Designing a nanobody against an AraC/XylS-type helix-turn-helix protein

The surface this nanobody covers is made of helices and adjoining loops, where aliphatic and aromatic side chains lie beside polar and charged ones. It belongs to an HTH araC/xylS-type domain-containing protein from Actinomycetes.

Target sequence: MRCAHGLVRSWVSGVRIRHAQDVLETTDHTVDRIAAQTGFPTTSNFRSQFTQLLGVTPGAYRKVFRPQASRTGA

Starting nanobody (VHH): QVQLQESGGGLVQAGGSLRLSCAASGRTLSDYLVGWFRQAPGKEREFVAAIRWRGGGTYDADSVKGRFAISRDNAKNTVYLQMNSLKPEDTAVYYCAANELGLLGPRESLYDYWGQGTQVTVSS

The predicted pose of the binder on its target:
Amino acid sequence: MRCAHGLVRSWVSGVRIRHAQDVLETTDHTVDRIAAQTGFPTTSNFRSQFTQLLGVTPGAYRKVFRPQASRTGA
Amino acid sequence: QVQLQESGGGLVQAGGSLRLSCAASGRTLSDYLVGWFRQAPGKEREFVAAIRWRGGGTYDADSVKGRFAISRDNAKNTVYLQMNSLKPEDTAVYYCAANELGLLGPRESLYDYWGQGTQVTVSS
């Protein structure tokens, strides 16, 4: 951890987004379900934080950054 | 904290191969995502490939899929980018980058640590 209060808040959001990336990569769960599974208060909040941090939407992320060859056939 | 140093760049003929190395020092990469970006003159840095230390997952940009392979050697704390079937459009400075939360994404600001870059030039 670098800085006390600012990094702690960023770290918590980052940890939740990291978990959401795992779920996006390994399942076909809806974005609504993923927001709930990863502890975001609403789907809108999840989409906003995900996009603000990563620069791509959850849907776009799933299409591009899936680790298996299923990104076009799934 | 962690310091990254790229090596292995150079001049290569189209269709040829190169292997880039990214050696980390100061800290082990145990929870990091390590990735490669590249930047051609006048263009923004572009995501190329990444590997998570845990889970072993690898990720490739479409422009390099099937041609580039990322890998790691845990004992050497080093990540490699094997580049095959090189094309003139692969000409760029290649940067190794890391973030300690394991976050994968194309945005440069996600990455806390950067190497100085290694030039790859592919002649036609």

Every structure and outcome here comes from computation, and no affinity has been measured. Residues are numbered sequentially along each chain, without an antibody numbering scheme. Each round makes a replacement in the current lead, the best design so far.

Problem: What does G102E do in CDR3, the binder's third variable loop?

Solution: Predicted affinity holds steady, and the starting design remains the current lead. Glycine and glutamate both hydrogen-bond to target Arg18 through the backbone, a contact that needs no particular side chain.

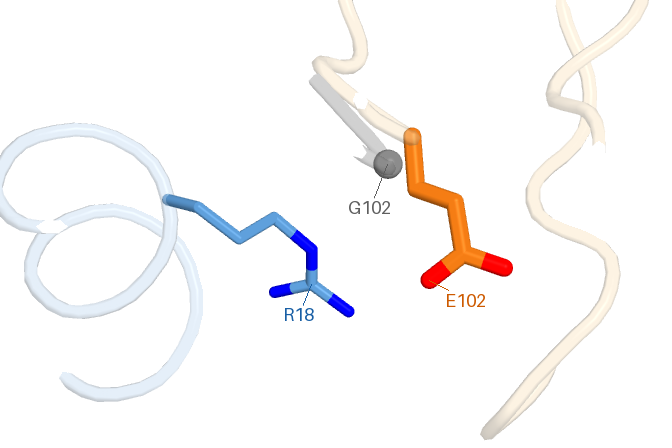
G102E beside target Arg18, with the old residue in gray, the new one in orange and the target in blue. In every panel, a dashed line is a polar contact in that particular model; some don't hold up in repeat predictions, and the text doesn't count them.

Problem: How does L103H, one position along CDR3, fare?

Solution: It scores far below the current lead and is dropped. Binder Leu103 nestles against target Ile17, Arg18 and Leu53. Histidine keeps these neighbors, reaches Leu54 and hydrogen-bonds to the backbone of Gly14, but binder Arg52 loses its hydrogen bond to target Gln21. A polar ring probably suits this largely nonpolar patch poorly, despite the added contacts.

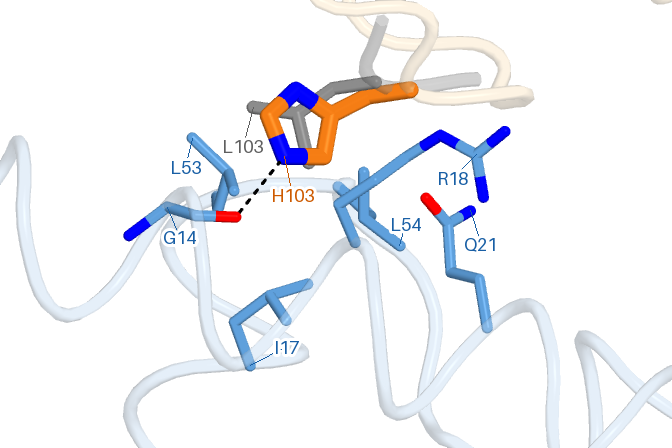
L103H among target Gly14, Ile17, Arg18, Leu53 and Leu54.

Problem: What follows when R107Q removes a positive charge from CDR3?

Solution: The variant scores level with the current lead, so arginine stays. Binder Arg107 hydrogen-bonds to the backbone of target Gln52, whereas glutamine rests against target Leu54 and Gly55. The two arrangements seem to be worth about the same.

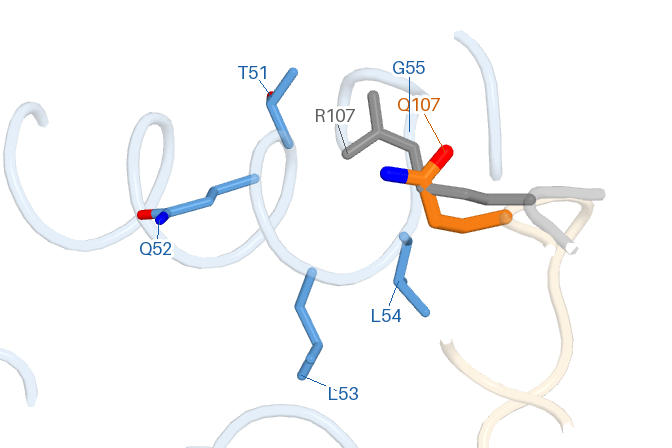
R107Q alongside target residues Thr51 to Gly55.

Problem: In CDR2, what is the effect of R52Y?

Solution: Predicted affinity falls steeply, and the replacement is discarded. Binder Arg52 forms a salt bridge with target Glu25, hydrogen-bonds to Gln21 and lies against Arg18 despite their like charges. The tyrosine variant cannot be placed reliably on the target, which suggests that arginine's polar contacts help anchor the complex.

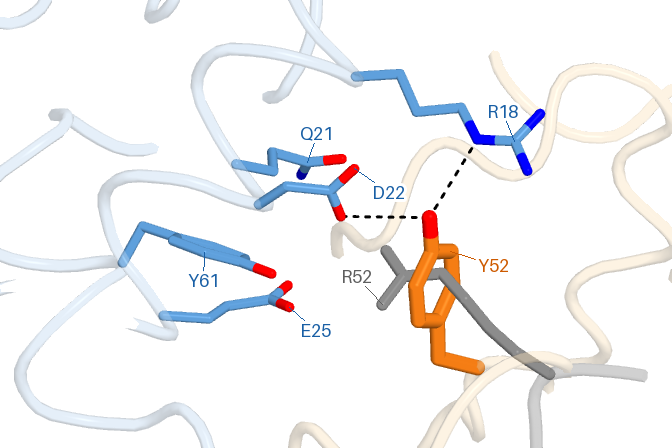
R52Y near target Arg18, Gln21, Glu25 and Tyr61.

Problem: L101D trades a hydrophobic CDR3 side chain for an acidic one. What happens?

Solution: Predicted binding is essentially unchanged, and leucine is retained. Binder Leu101 leans on target Trp11, while aspartate only grazes target Arg18. Elsewhere, binder Thr58 gains a backbone-to-backbone hydrogen bond with target Gln68, which may offset the lost packing.

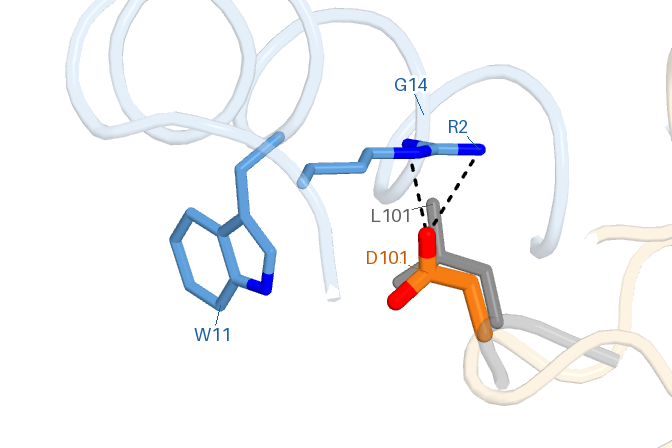
L101D with target Arg2, Trp11 and Gly14.

Problem: What comes of shortening a CDR3 side chain with L110V?

Solution: Predicted affinity rises, and this variant becomes the current lead. Leucine touches target Leu53 and Leu54, while valine touches only Leu54. The backbone bond between binder Thr58 and target Gln68 appears here too. Perhaps a smaller side chain that is still hydrophobic lets the nanobody settle more comfortably.

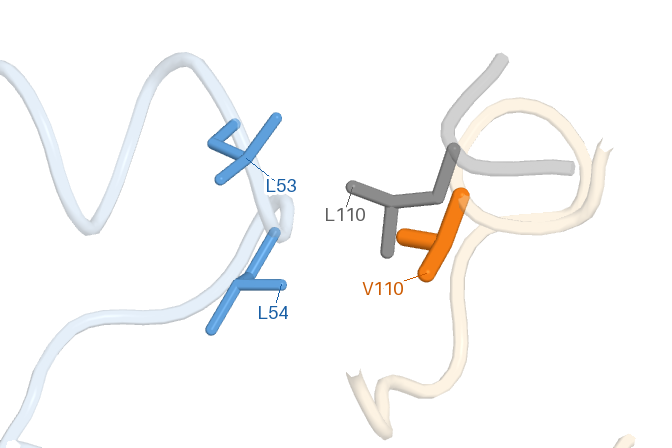
L110V next to target Leu53 and Leu54.

Problem: With valine carried forward, how does R107L in CDR3 compare?

Solution: It scores about the same as the current lead and is not kept. Arginine bonds to the backbone of target Gln52 and touches Gly55. Leucine gives up that bond and lies against Leu54 and Gly55, as glutamine does. This position appears to accept charged, polar and nonpolar side chains.

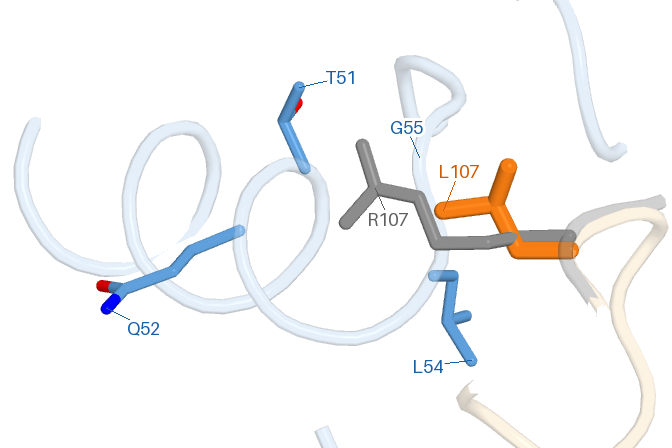
R107L with target Thr51, Gln52, Leu54 and Gly55.

Problem: L103M exchanges one hydrophobic residue for another in CDR3. What is the result?

Solution: It is predicted to impair binding severely, so leucine stays. Methionine keeps target Leu53 but trades Ile17 and Arg18 for Gly14 and Leu54. Binder Leu101 also loses contact with target Trp11 and Gly14. Hydrophobicity alone seems insufficient here, and leucine's branched shape probably matters.

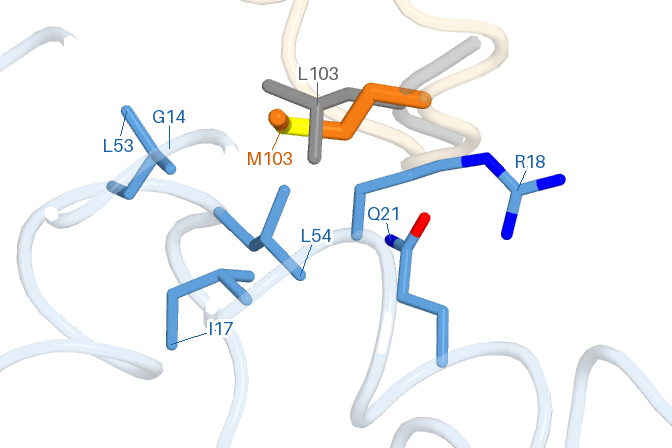
L103M among target Gly14, Ile17, Arg18, Leu53 and Leu54.

Problem: Over in CDR1, what does L33V do?

Solution: It scores above the current lead and takes its place. Neither residue has a lasting contact with the target, but the nanobody shifts position. Binder Thr58 moves its backbone bond from target Gln68 to Arg66. Binder Tyr59 gives up a hydrogen bond to target Glu25 and settles against Tyr61 and Val64, while binder Phe47 leaves target Phe65. The benefit is presumably indirect, arising from this new seating.

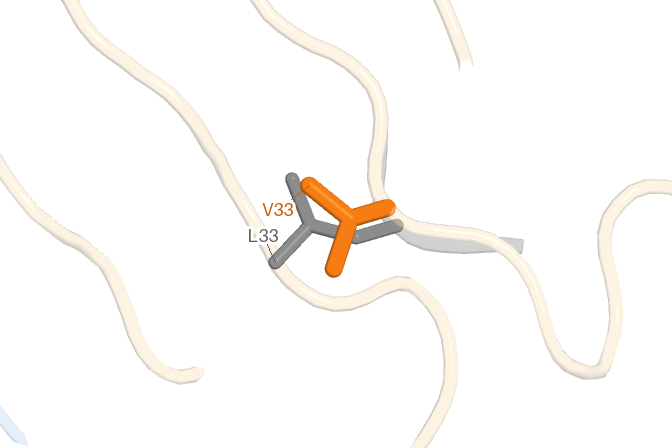
L33V in the binder, with no target residue near enough to be drawn.

Problem: How does G102E fare in CDR3 now that both valines are present?

Solution: It is predicted to improve binding and joins the current lead. The contact is still a backbone hydrogen bond to target Arg18, so the contacts do not explain the gain. Glutamate may feel that arginine's positive charge more favorably after the shift, although no salt bridge is seen. A replacement that is neutral in one background can help in another.

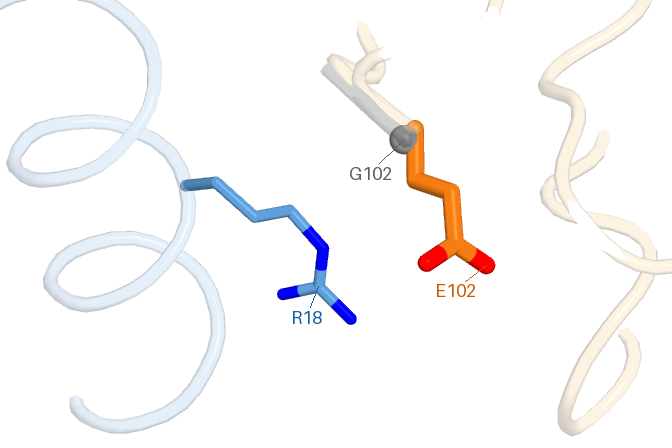
G102E and target Arg18.

Problem: What happens when G57Y puts an aromatic ring into CDR2?

Solution: Predicted affinity falls, and glycine stays. Binder Gly57 only brushes the target loop from Phe65 to Gln68, whereas tyrosine presses against Glu25, Phe65 and Pro67. Binder Glu102 gains packing with target Arg18, but binder Leu104 loses target Phe65. The ring may displace a more useful contact than any it adds.

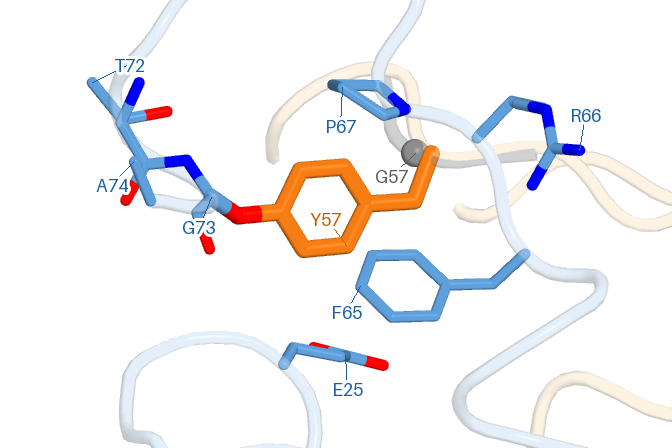
G57Y near target Glu25, Phe65, Arg66 and Pro67.

Problem: How does CDR3 respond to P106L?

Solution: Predicted affinity hardly moves, and proline remains. Binder Pro106 sits against target Leu54 and Val56; leucine keeps Val56 and makes a backbone-to-backbone hydrogen bond with Leu54. Binder Arg107 gains target Gln52 and binder Val110 gains target Leu54, while binder Leu103 and Val110 both lose target Leu53. These changes apparently cancel.

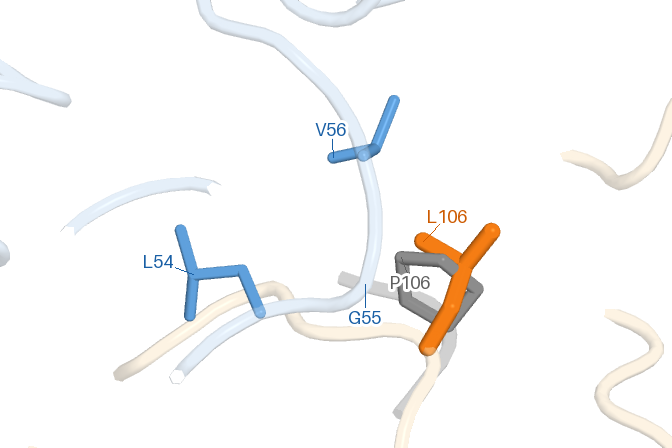
P106L beside target Leu54, Gly55 and Val56.

Problem: G56N adds a small polar side chain to CDR2. Where does it land?

Solution: It scores below the current lead and is set aside. Glycine makes only glancing contact with target Gln68, while asparagine lies against it and bonds to it backbone to backbone. These contacts do not account for the decline, though the loop may need glycine's conformational freedom.

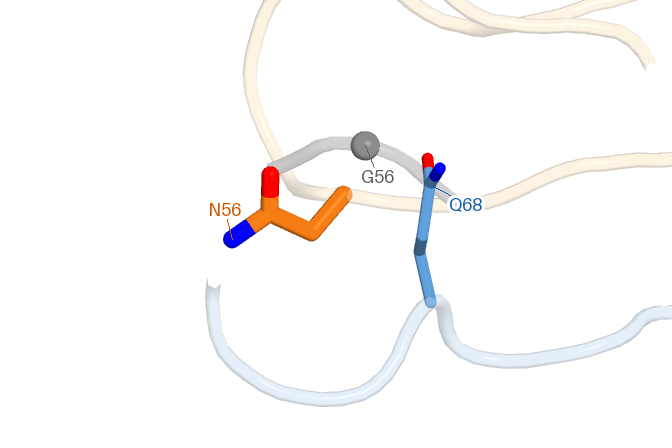
G56N next to target Gln68.

Problem: What does removing a CDR3 side chain with L103G do?

Solution: Predicted affinity falls sharply, and the current lead stands. Binder Leu103 by now touches target Ile17, Arg18, Leu53 and Leu54, and without it no dependable binding arrangement emerges. Taken with histidine and methionine, this suggests a site that needs filling by a nonpolar group of a particular shape.

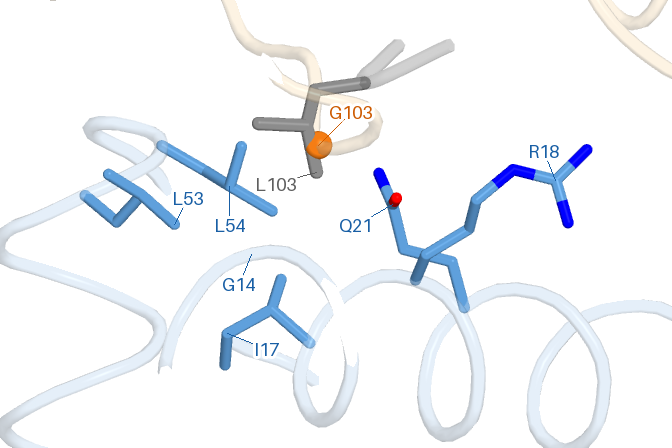
L103G among target Ile17, Arg18, Leu53 and Leu54.

Problem: How does R52Y in CDR2 behave in the present background?

Solution: It is predicted to impair binding, though less drastically than before, and arginine is kept. Tyrosine now hydrogen-bonds to target Glu25 and Tyr61 and rests against Glu25 and Phe65. Gone are arginine's salt bridge and its contacts with target Gln21 and Arg18, and binder Leu103 loses target Ile17. A neutral ring seems unable to stand in for that network.

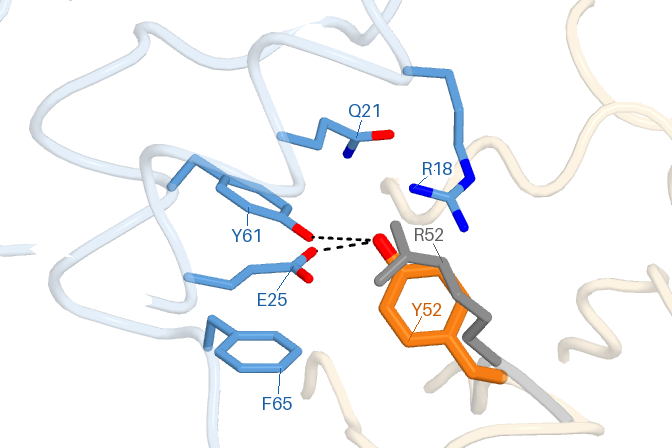
R52Y with target Arg18, Gln21, Glu25, Tyr61 and Phe65.

Problem: What is the effect of D112F, near the base of CDR3?

Solution: The variant is on a par with the current lead and is not adopted. Binder Asp112 forms a salt bridge with target Arg2 in the starting design, but in this background neither aspartate nor phenylalanine touches the target consistently, which probably explains the indifference.

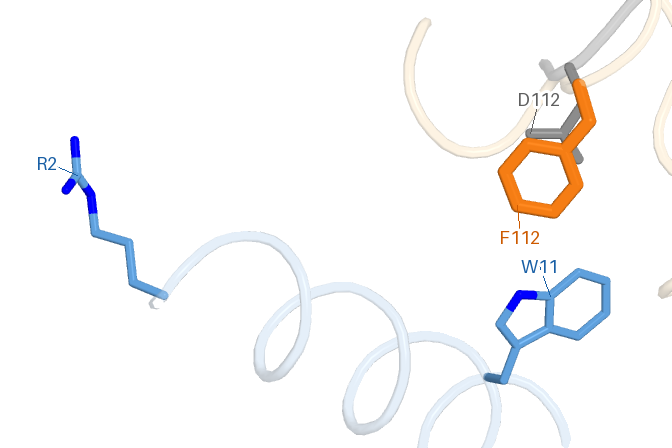
D112F with target Arg2 and Trp11.

The best design overall is L33V/G102E/L110V. It scores far above the starting nanobody, and its interface is predicted with confidence.

Final sequence: QVQLQESGGGLVQAGGSLRLSCAASGRTLSDYVVGWFRQAPGKEREFVAAIRWRGGGTYDADSVKGRFAISRDNAKNTVYLQMNSLKPEDTAVYYCAANELELLGPRESVYDYWGQGTQVTVSS

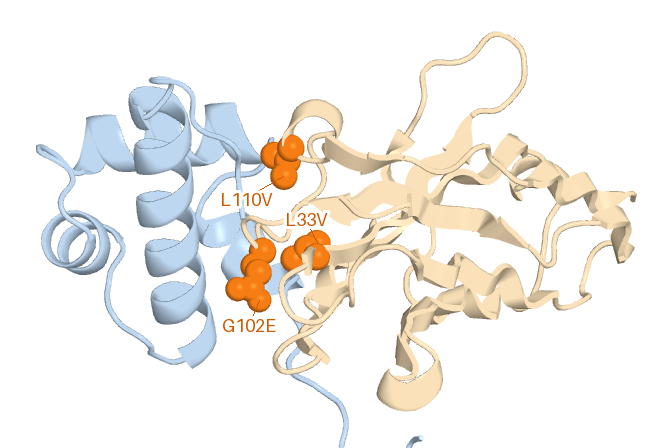
The whole final complex, with the target in pale blue, the binder in pale orange and the L33V/G102E/L110V side chains as orange spheres.

What, then, does this target want from a binder? The predictions favor leucine at binder position 103, seated against target Ile17, Arg18, Leu53 and Leu54, and arginine at binder position 52, paired with target Glu25 and Gln21. Around them, binder Leu104 and Tyr59 cover target Tyr61 and its neighbors, and binder Thr58 bonds to the backbone of target Arg66, although no round tests these positions directly.

The predictions also favor the smaller valine over leucine at binder positions 33 and 110 and, once those are present, glutamate at 102. Binder positions 101, 106, 107 and 112 tolerate the replacements tried. The changes to avoid are a polar ring, an unbranched chain or a missing side chain at 103, tyrosine at 52, and added bulk at the CDR2 glycines 56 and 57, where extra contacts come with lower predicted affinity.